# Side chain replacements in a minibinder for molybdenum cofactor guanylyltransferase

The target is molybdenum cofactor guanylyltransferase from Histophilus somni.

Target sequence: MATTISAVILAGGQAKRMAGLDKGLQLLQGKPLYQHCLQRLTNQVSSISINANRHQAIYQQSGVEVFGDELEDFQGPLSGILTALERANTDFVLFVPCDSPFLPLNLCEKLQSAVENSKSLLAYANDGEREHPAFSLLSTQLKLPLRVYLQSGHRQMLQFFRQHKAISVDFSLQKQAFVNMNTLQDIEKYQNIYA

Starting binder: DLRRFNLFYSRAMAYKNLVDYYEDELGGMRERMDELADRLEKLDIDDREERRRLIEETIEEFRKVRDRMLKVPKLREFVEKYLPGDEDLEKFLQ

In silico complex, binder last:
């Protein structure tokens, strides 16, 4: 039986380095950052949705499903991840941050291979130097453990991943793919590069 | 198989987190849950008899945690909504 995988773009992150602006809506080469992510995910998964707690109407213009976090008093990416896992109808969900317009075109393939080969419930990317847990593939079966984790006062993503024996997958040959657009200066630096 | 065992291990971590967090309501259960979690982590997965026995012991502890939480009014709604009952747990023994 083939494993089914959907993707969620995490657009609920803070933007303090952009003066509170929504990172996903900032333009790179005339296109919002989240749309770069959508484009790079299109051929990797069967469906894509966006987790956003602000500007939902704008994200909805993309034509994909947009949803906010279910839990009101939790902050951080695991809250959106839990909501995604509880809504999903696939075996796994692939997560990417909205501020990574150059995400690897083989991201899903490599993370899927890792979970299948190790029989793991989850995998995430590293670039040979840093862990990138926001680029991750989680079994929907993790929704109960994750709900308990959050309701027990925990929030740290790598702590949850370690508790559940996550596989860290090496993307060191594609390190530039993990460039985050954290500031307006970052975006300006890449305006002249073809996508 | 190994994926089903990894799911069971993740379920055990959830119960461990509950027991750790609700110390007043679940007092006395932490040492046993910690012991079971440690044994699950160190289990030789190819030892099918020990694996089955450990899963059976751990399911019994899940039942005790669940039963204790159901008796606490503030926890009952959470248990009924999110924690699976005996039928679901026994699927890990198949």
């Amino acid at each position: 039986m083939a494993t089914t995988i959907s993707a969620v773009i995490l657009a609920g992150g803070q933007a303090k380095r952009m003066a509170g602006l929504d990172k996903g809506l900032q333009l790179l080469q005339g296109k919002p950052l989240y749309q770069h992510c959508l484009q790079r995910l299109t051929n990797q998964v069967s469906s894509i949705s966006i987790n956003a707690n602000r500007h939902q109407a704008i994200y909805q213009q993309s034509g994909v499903e947009v949803f906010g976090d279910e839990l009101e008093d939790f902050q951080g990416p695991l809250s959106g991840i839990l909501t995604a896992l509880e809504r999903a109808n696939t075996d796994f969900v692939l997560f990417v941050p909205c501020d990574s317009p150059f995400l690897p075109l083989n991201l899903c393939e490599k993370l899927q291979s890792a979970v299948e080969n190790s029989k793991s419930l989850l995998a995430y990317a590293n670039d040979g130097e840093r862990e990138h847990p926001a680029f991750s593939l989680l079994s929907t079966q993790l929704k109960l453990p994750l709900r308990v984790y959050l309701q027990s006062g925990h929030r740290q993503m790598l702590q949850f991943f370690r508790q559940h024996k996550a596989i860290s997958v090496d993307f060191s040959l594609q390190k530039q793919a993990f460039v985050n657009m954290n500031t307006l200066q970052d975006i300006e630096k890449y305006q002249n590069i073809y996508a | 198989d190994l994926r089903r065992f990894n799911l069971f291990y993740s379920r055990a971590m959830a119960y461990k987190n509950l027991v750790d967090y609700y110390e007043d309501e679940l007092g006395g259960m932490r040492e046993r849950m910690d012991e079971l979690a440690d044994r699950l982590e160190k289990l030789d997965i190819d030892d099918r008899e020990e694996r089955r026995r450990l899963i059976e012991e751990t399911i019994e502890e899940f039942r005790k945690v669940r039963d204790r939480m159901l008796k606490v009014p503030k926890l009952r709604e959470f248990v009924e909504k999110y924690l699976p009952g005996d039928e679901d747990l026994e699927k890990f023994l198949q």

Every structure and binding outcome here is a computer prediction, with nothing measured at the bench.

Variant 1. L18, in the binder's first helix, rests against the target's V148. What is L18G expected to do to binding? Prediction: weaken it greatly. The binder no longer has a reliable placement on the target. Glycine removes a hydrophobic side chain and tends to loosen helices, and either effect could be responsible. L18 stays.

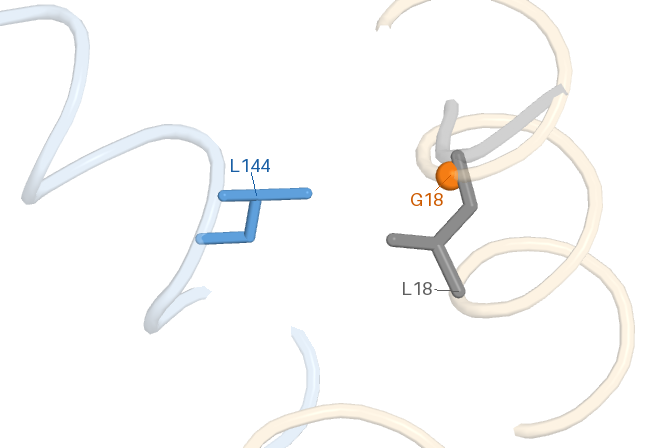
L18G near target L144, with the old binder laid onto the new pose, the old side chain in gray, the new residue in orange and the target in blue. These views use one predicted model apiece and draw its polar contacts as dashes; a bond that most other predictions lack is treated as absent in the text.

Variant 2. The binder's R3, early in helix 1, forms a salt bridge with target E116, hydrogen bonds to the backbone of S120 and lies against the similarly charged K119. Does R3N have less affinity than the best design so far? Prediction: yes, it has less. Asparagine only grazes target K119 and L121, and binder L7 loses its contact with L121. The shorter side chain probably lacks the reach to engage this target loop, so R3 is kept.

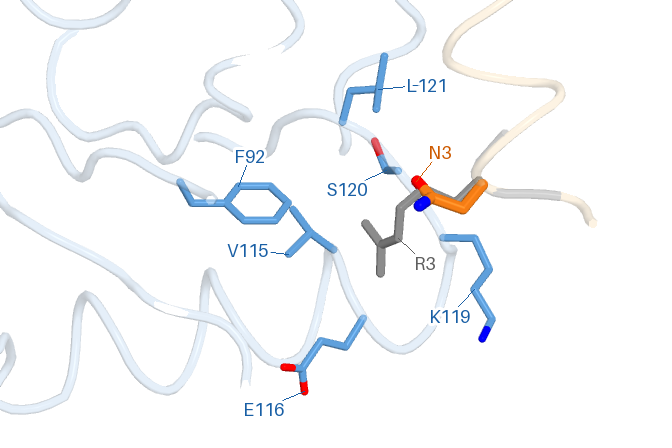
R3N with target residues F92, V115, E116, K119, S120 and L121.

Variant 3. At the far end of helix 1, binder Y21 leans on target S152. Does Y21Q lose or gain affinity? Prediction: neither, and Y21 remains. Glutamine touches the same serine, suggesting that this contact needs no aromatic ring. The salt bridge from binder R3 to target E116 disappears at no evident cost, so its loss alone is unlikely to explain the R3N result.

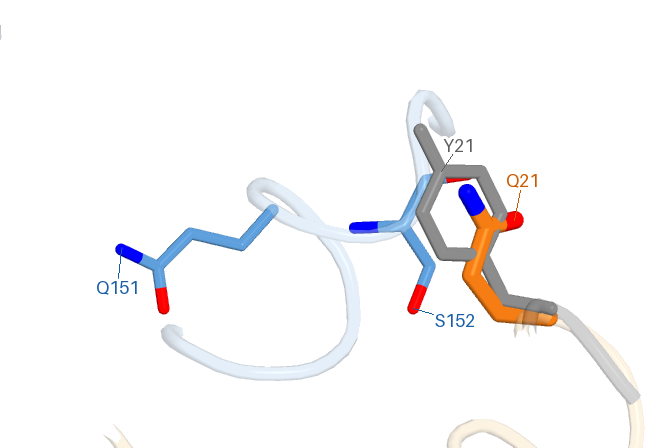
Y21Q beside target Q151 and S152.

Variant 4. Binder L2 sits at the start of helix 1, against target K119. How should L2Y affect binding? Prediction: probably little change, so L2 stays. Tyrosine meets the same lysine, and binder N17 gains a backbone hydrogen bond with target S152. Meanwhile binder R3 loses its bonds to target E116 and S120, but also escapes the nearby positive charge of K119. These shifts may roughly cancel.

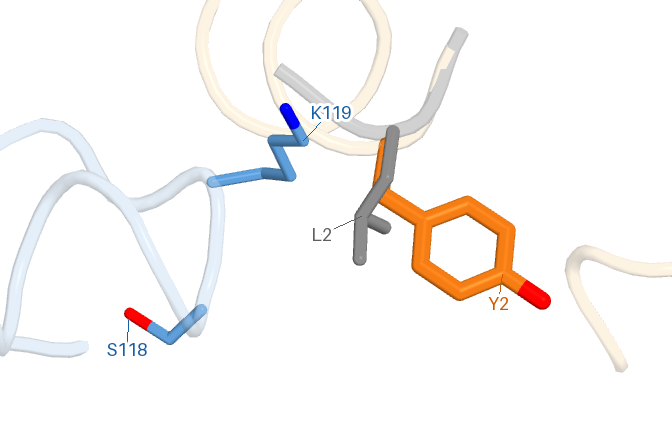
L2Y beside target S118 and K119.

Variant 5. Midway along helix 1, binder M13 lies across target Q163 and H164. Is M13S left with less affinity than the best design so far? Prediction: yes, it binds more weakly. Serine hardly reaches either residue, and the binder also loses the R3 salt bridge to target E116 and the L7 contact with target L121. Methionine's long, flexible side chain probably covers a surface that a small polar one cannot, and it is retained.

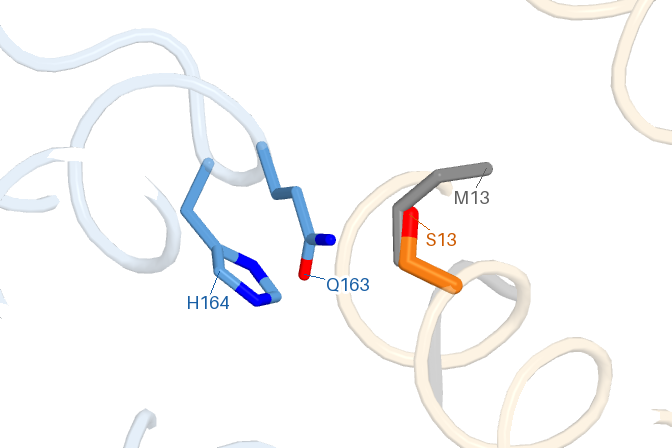
M13S with target Q163 and H164.

Variant 6. In helix 4, binder F78 nestles against target R147, V148 and Q151. Does F78Y bring a gain or a loss in affinity? Prediction: a large loss. Tyrosine adds only a hydroxyl, yet the modelled complex becomes too uncertain for its contacts to be read. There may be no room for that group, or no hydrogen bond partner to repay taking it out of water. F78 stays.

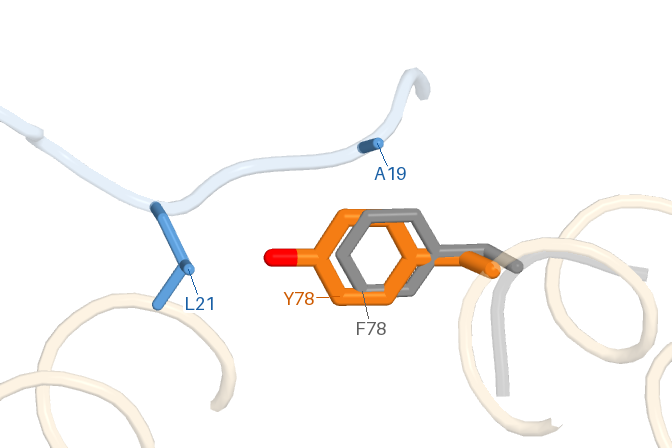
F78Y with target A19 and L21, the old binder laid onto the new pose.

Variant 7. One turn further along helix 4, binder Y82 both presses against target R147 and hydrogen bonds to it. What is the expected effect of Y82H? Prediction: probably improved binding, making this the best design so far. Histidine keeps both kinds of interaction with R147. Its smaller ring might fit more comfortably, but the contacts themselves do not explain the gain.

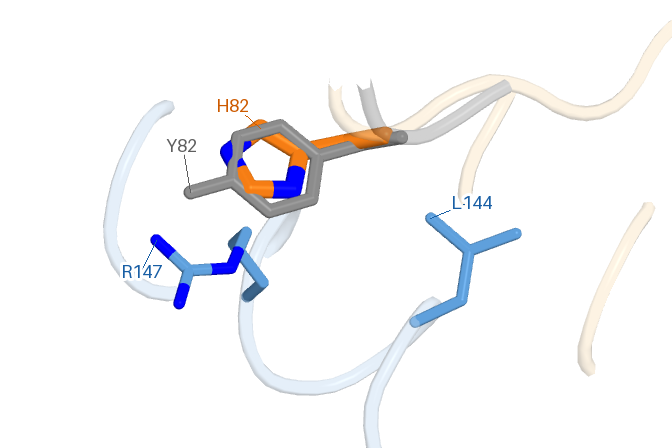
Y82H beside target L144 and R147.

Variant 8. With H82 carried forward, binder R11 in helix 1 lies against target L144. Does R11I have less affinity than the best design so far? Prediction: no, it has more, and I11 is adopted. Isoleucine itself only brushes target P145, but two contacts seen in the starting design return: binder M13 with target H164, and binder L83 with target L144. Removing a long, charged side chain from a hydrophobic patch may let the surrounding surfaces settle together.

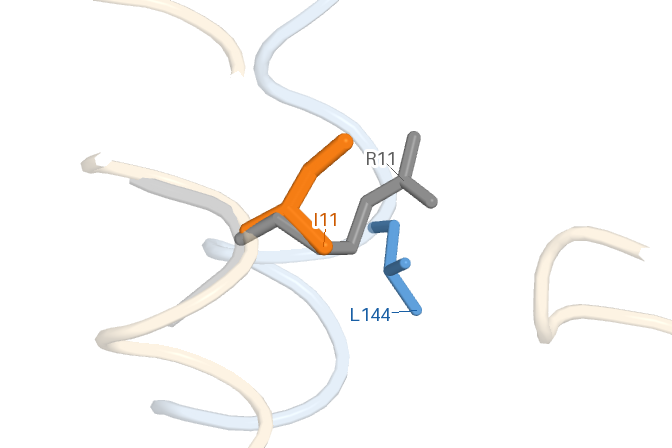
R11I beside target L144.

Variant 9. In the design carrying I11 and H82, binder L2 still touches target K119. Does L2Q lose or gain affinity? Prediction: neither, so L2 is kept. Glutamine takes over the lysine contact, while binder F78 slips away from target Q151 and binder L83 from target L144. Leucine, tyrosine and glutamine have all served here, which suggests a tolerant position at the edge of the interface.

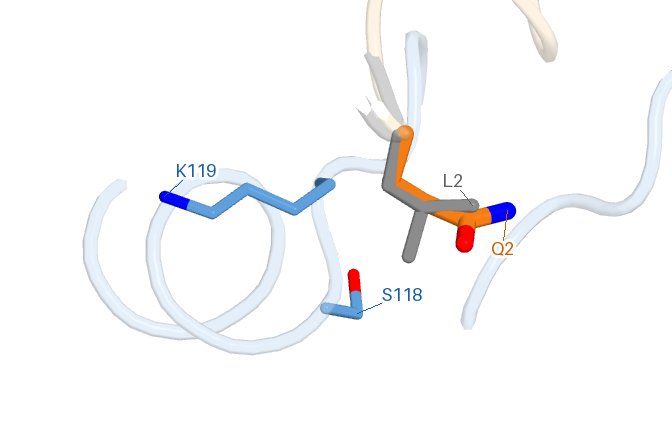
L2Q with target S118 and K119.

Variant 10. Binder N6, in helix 1, hydrogen bonds to the backbone of target K119. What should N6A do to binding? Prediction: probably leave it unchanged. Alanine touches target L121 instead, and binder E41 gains a salt bridge with target K165. Binder R3 loses its bond to the target's S120 backbone and its closeness to the K119 charge, and binder M13 loses contact with target H164. The gains may offset the losses, and N6 stays.

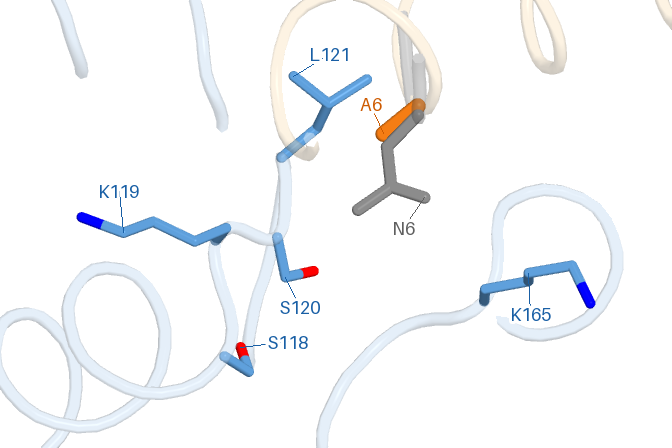
N6A among target S118, K119, S120, L121 and K165.

Variant 11. Binder Y21 still rests on target S152 at the end of helix 1. Does Y21H hold less affinity than the best design so far? Prediction: no, about the same. Histidine keeps the contact and adds a hydrogen bond to the serine's backbone, while binder L83 parts from target L144. The new bond may be worth little because water can satisfy the same groups. Y21 remains.

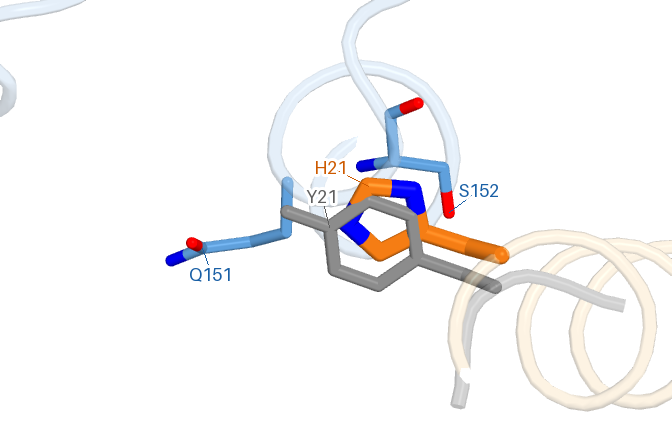
Y21H with target Q151 and S152.

Variant 12. Binder L18 makes a hydrophobic contact from helix 1 to target V148. Does affinity rise or fall with L18V? Prediction: it stays about level, and L18 is kept. Valine only skims target V148 and S152. Binder S10 and N17 pick up contacts with target P145 and H154, respectively, while binder F78 loses target R147, binder L83 loses target L144, and binder K81 nears the like charge of R147. Set beside glycine, this suggests that a smaller hydrophobic side chain is enough, whereas having none is not.

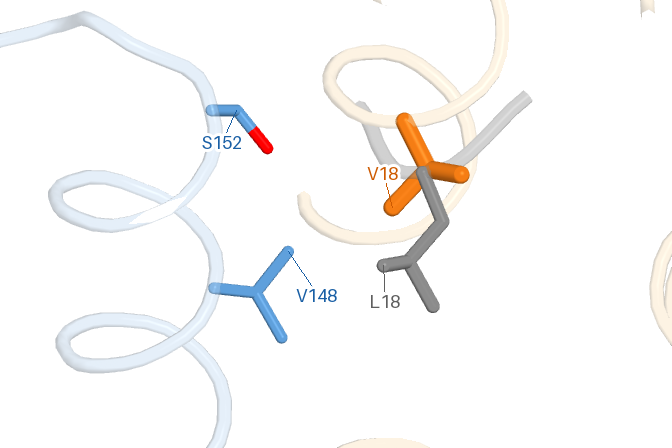
L18V with target V148 and S152.

Variant 13. Binder Y22, in the loop after helix 1, has no consistent contact with the target in this design. What is the expected outcome of Y22S? Prediction: probably unchanged binding. Serine finds no lasting partner either, which likely explains the indifference. Binder F78 loses its contact with target Q151 without apparent cost, and the replacement is not carried forward.

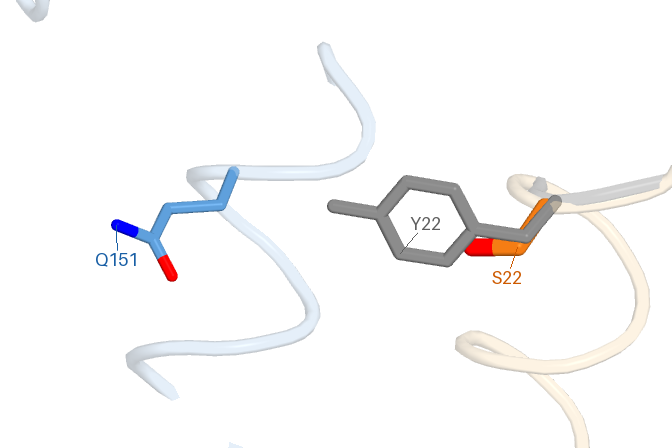
Y22S near target Q151.

Variant 14. The I11 introduced into the binder's first helix makes only glancing contact with target P145. Does I11Y have less affinity than the best design so far? Prediction: no, slightly more, and Y11 is adopted. The ring lies against both L144 and P145 of the target. Binder N6 gains contact with target L121 and binder S10 with P145, although binder L83 loses L144. A broad, uncharged side chain probably covers this hydrophobic patch a little better.

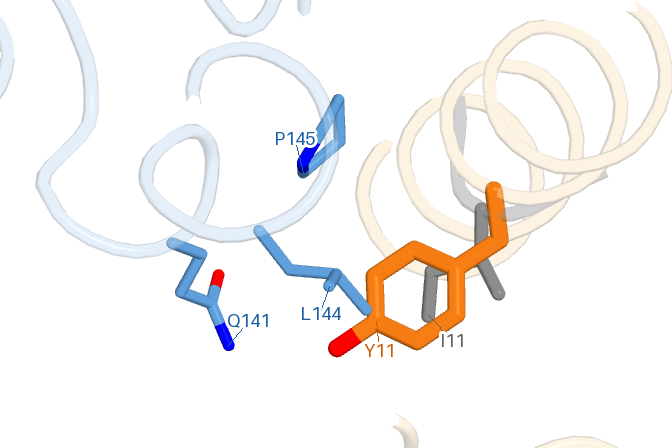
I11Y with target Q141, L144 and P145.

Variant 15. In the design carrying Y11 and H82, binder N17 hydrogen bonds from helix 1 to target Q163. Does N17D gain or lose affinity? Prediction: neither, so N17 stays. Aspartate is similar in size and keeps the bond, which is probably why the swap matters little. Binder M13 gains a backbone hydrogen bond with Q163, while binder R3 loses one to the backbone of target V115.

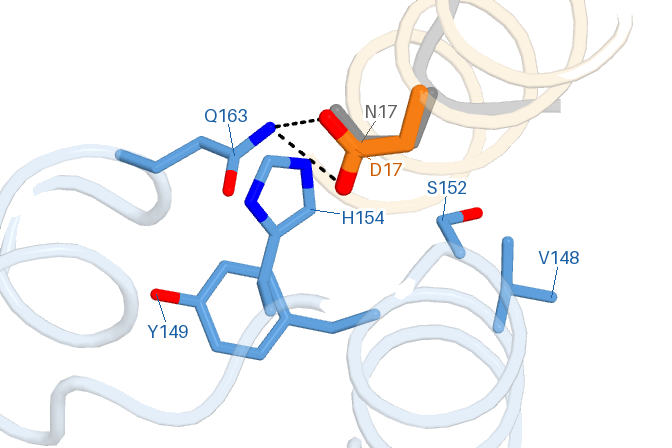
N17D among target V148, Y149, S152, H154 and Q163.

Variant 16. Binder H82, in helix 4, touches target R147 and hydrogen bonds to it. What should H82Y, which restores the original residue, do to binding? Prediction: probably little, and H82 is kept. Tyrosine makes the same interactions, while binder R3 loses its bond to the backbone of target V115. Histidine's earlier advantage does not show here. It may depend on position 11, which has since changed, but the contacts do not settle the matter.

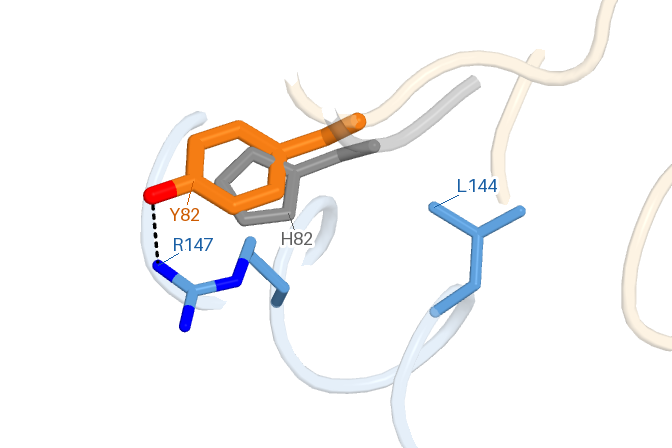
H82Y with target L144 and R147.

The best design overall is R11Y+Y82H. It is predicted to bind far better than the starting design, and its interface is modelled with confidence.

Final binder: DLRRFNLFYSYAMAYKNLVDYYEDELGGMRERMDELADRLEKLDIDDREERRRLIEETIEEFRKVRDRMLKVPKLREFVEKHLPGDEDLEKFLQ

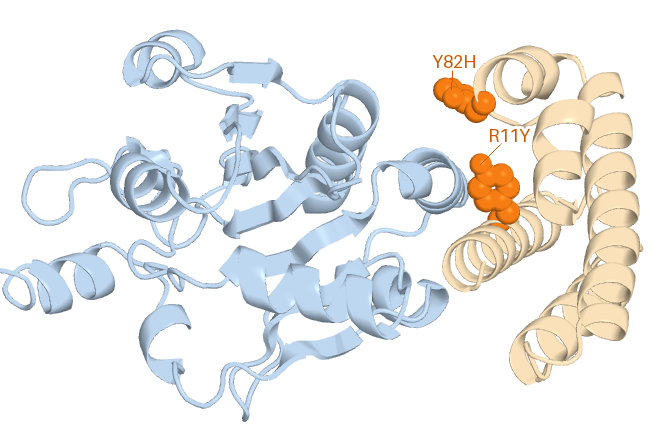
The whole final complex, with the target in pale blue, the binder in pale orange and the side chains of R11Y+Y82H as orange spheres.

The predictions favor a binder that lays helix 1 along the target from the K119 loop to S152, with helix 4 alongside at R147. The center is hydrophobic: binder Y11, A14, L18, F78 and P84 cover target L144, P145 and V148. Position 11 does better uncharged, with tyrosine slightly ahead of isoleucine. Position 18 accepts leucine or valine, and position 78 strongly prefers phenylalanine to tyrosine.

Around that center, the predictions favor long side chains at two binder positions: arginine at 3 to reach the target's K119 loop, and methionine at 13 to span target Q163 and H164. Binder S10 hydrogen bonds to target H164, though it is never varied. Asparagine or aspartate at binder position 17 can bond to target Q163, and a polar ring at 82 suits target R147, with histidine ahead in only one of two comparisons.

Binder positions 2, 6, 21 and 22 tolerate the replacements tried, although Y22 hydrogen bonds to target Q151 in the final model and is not retested there. The replacements to avoid are L18G and F78Y, which sharply reduce predicted binding, followed by the shortening of side chains in R3N and M13S.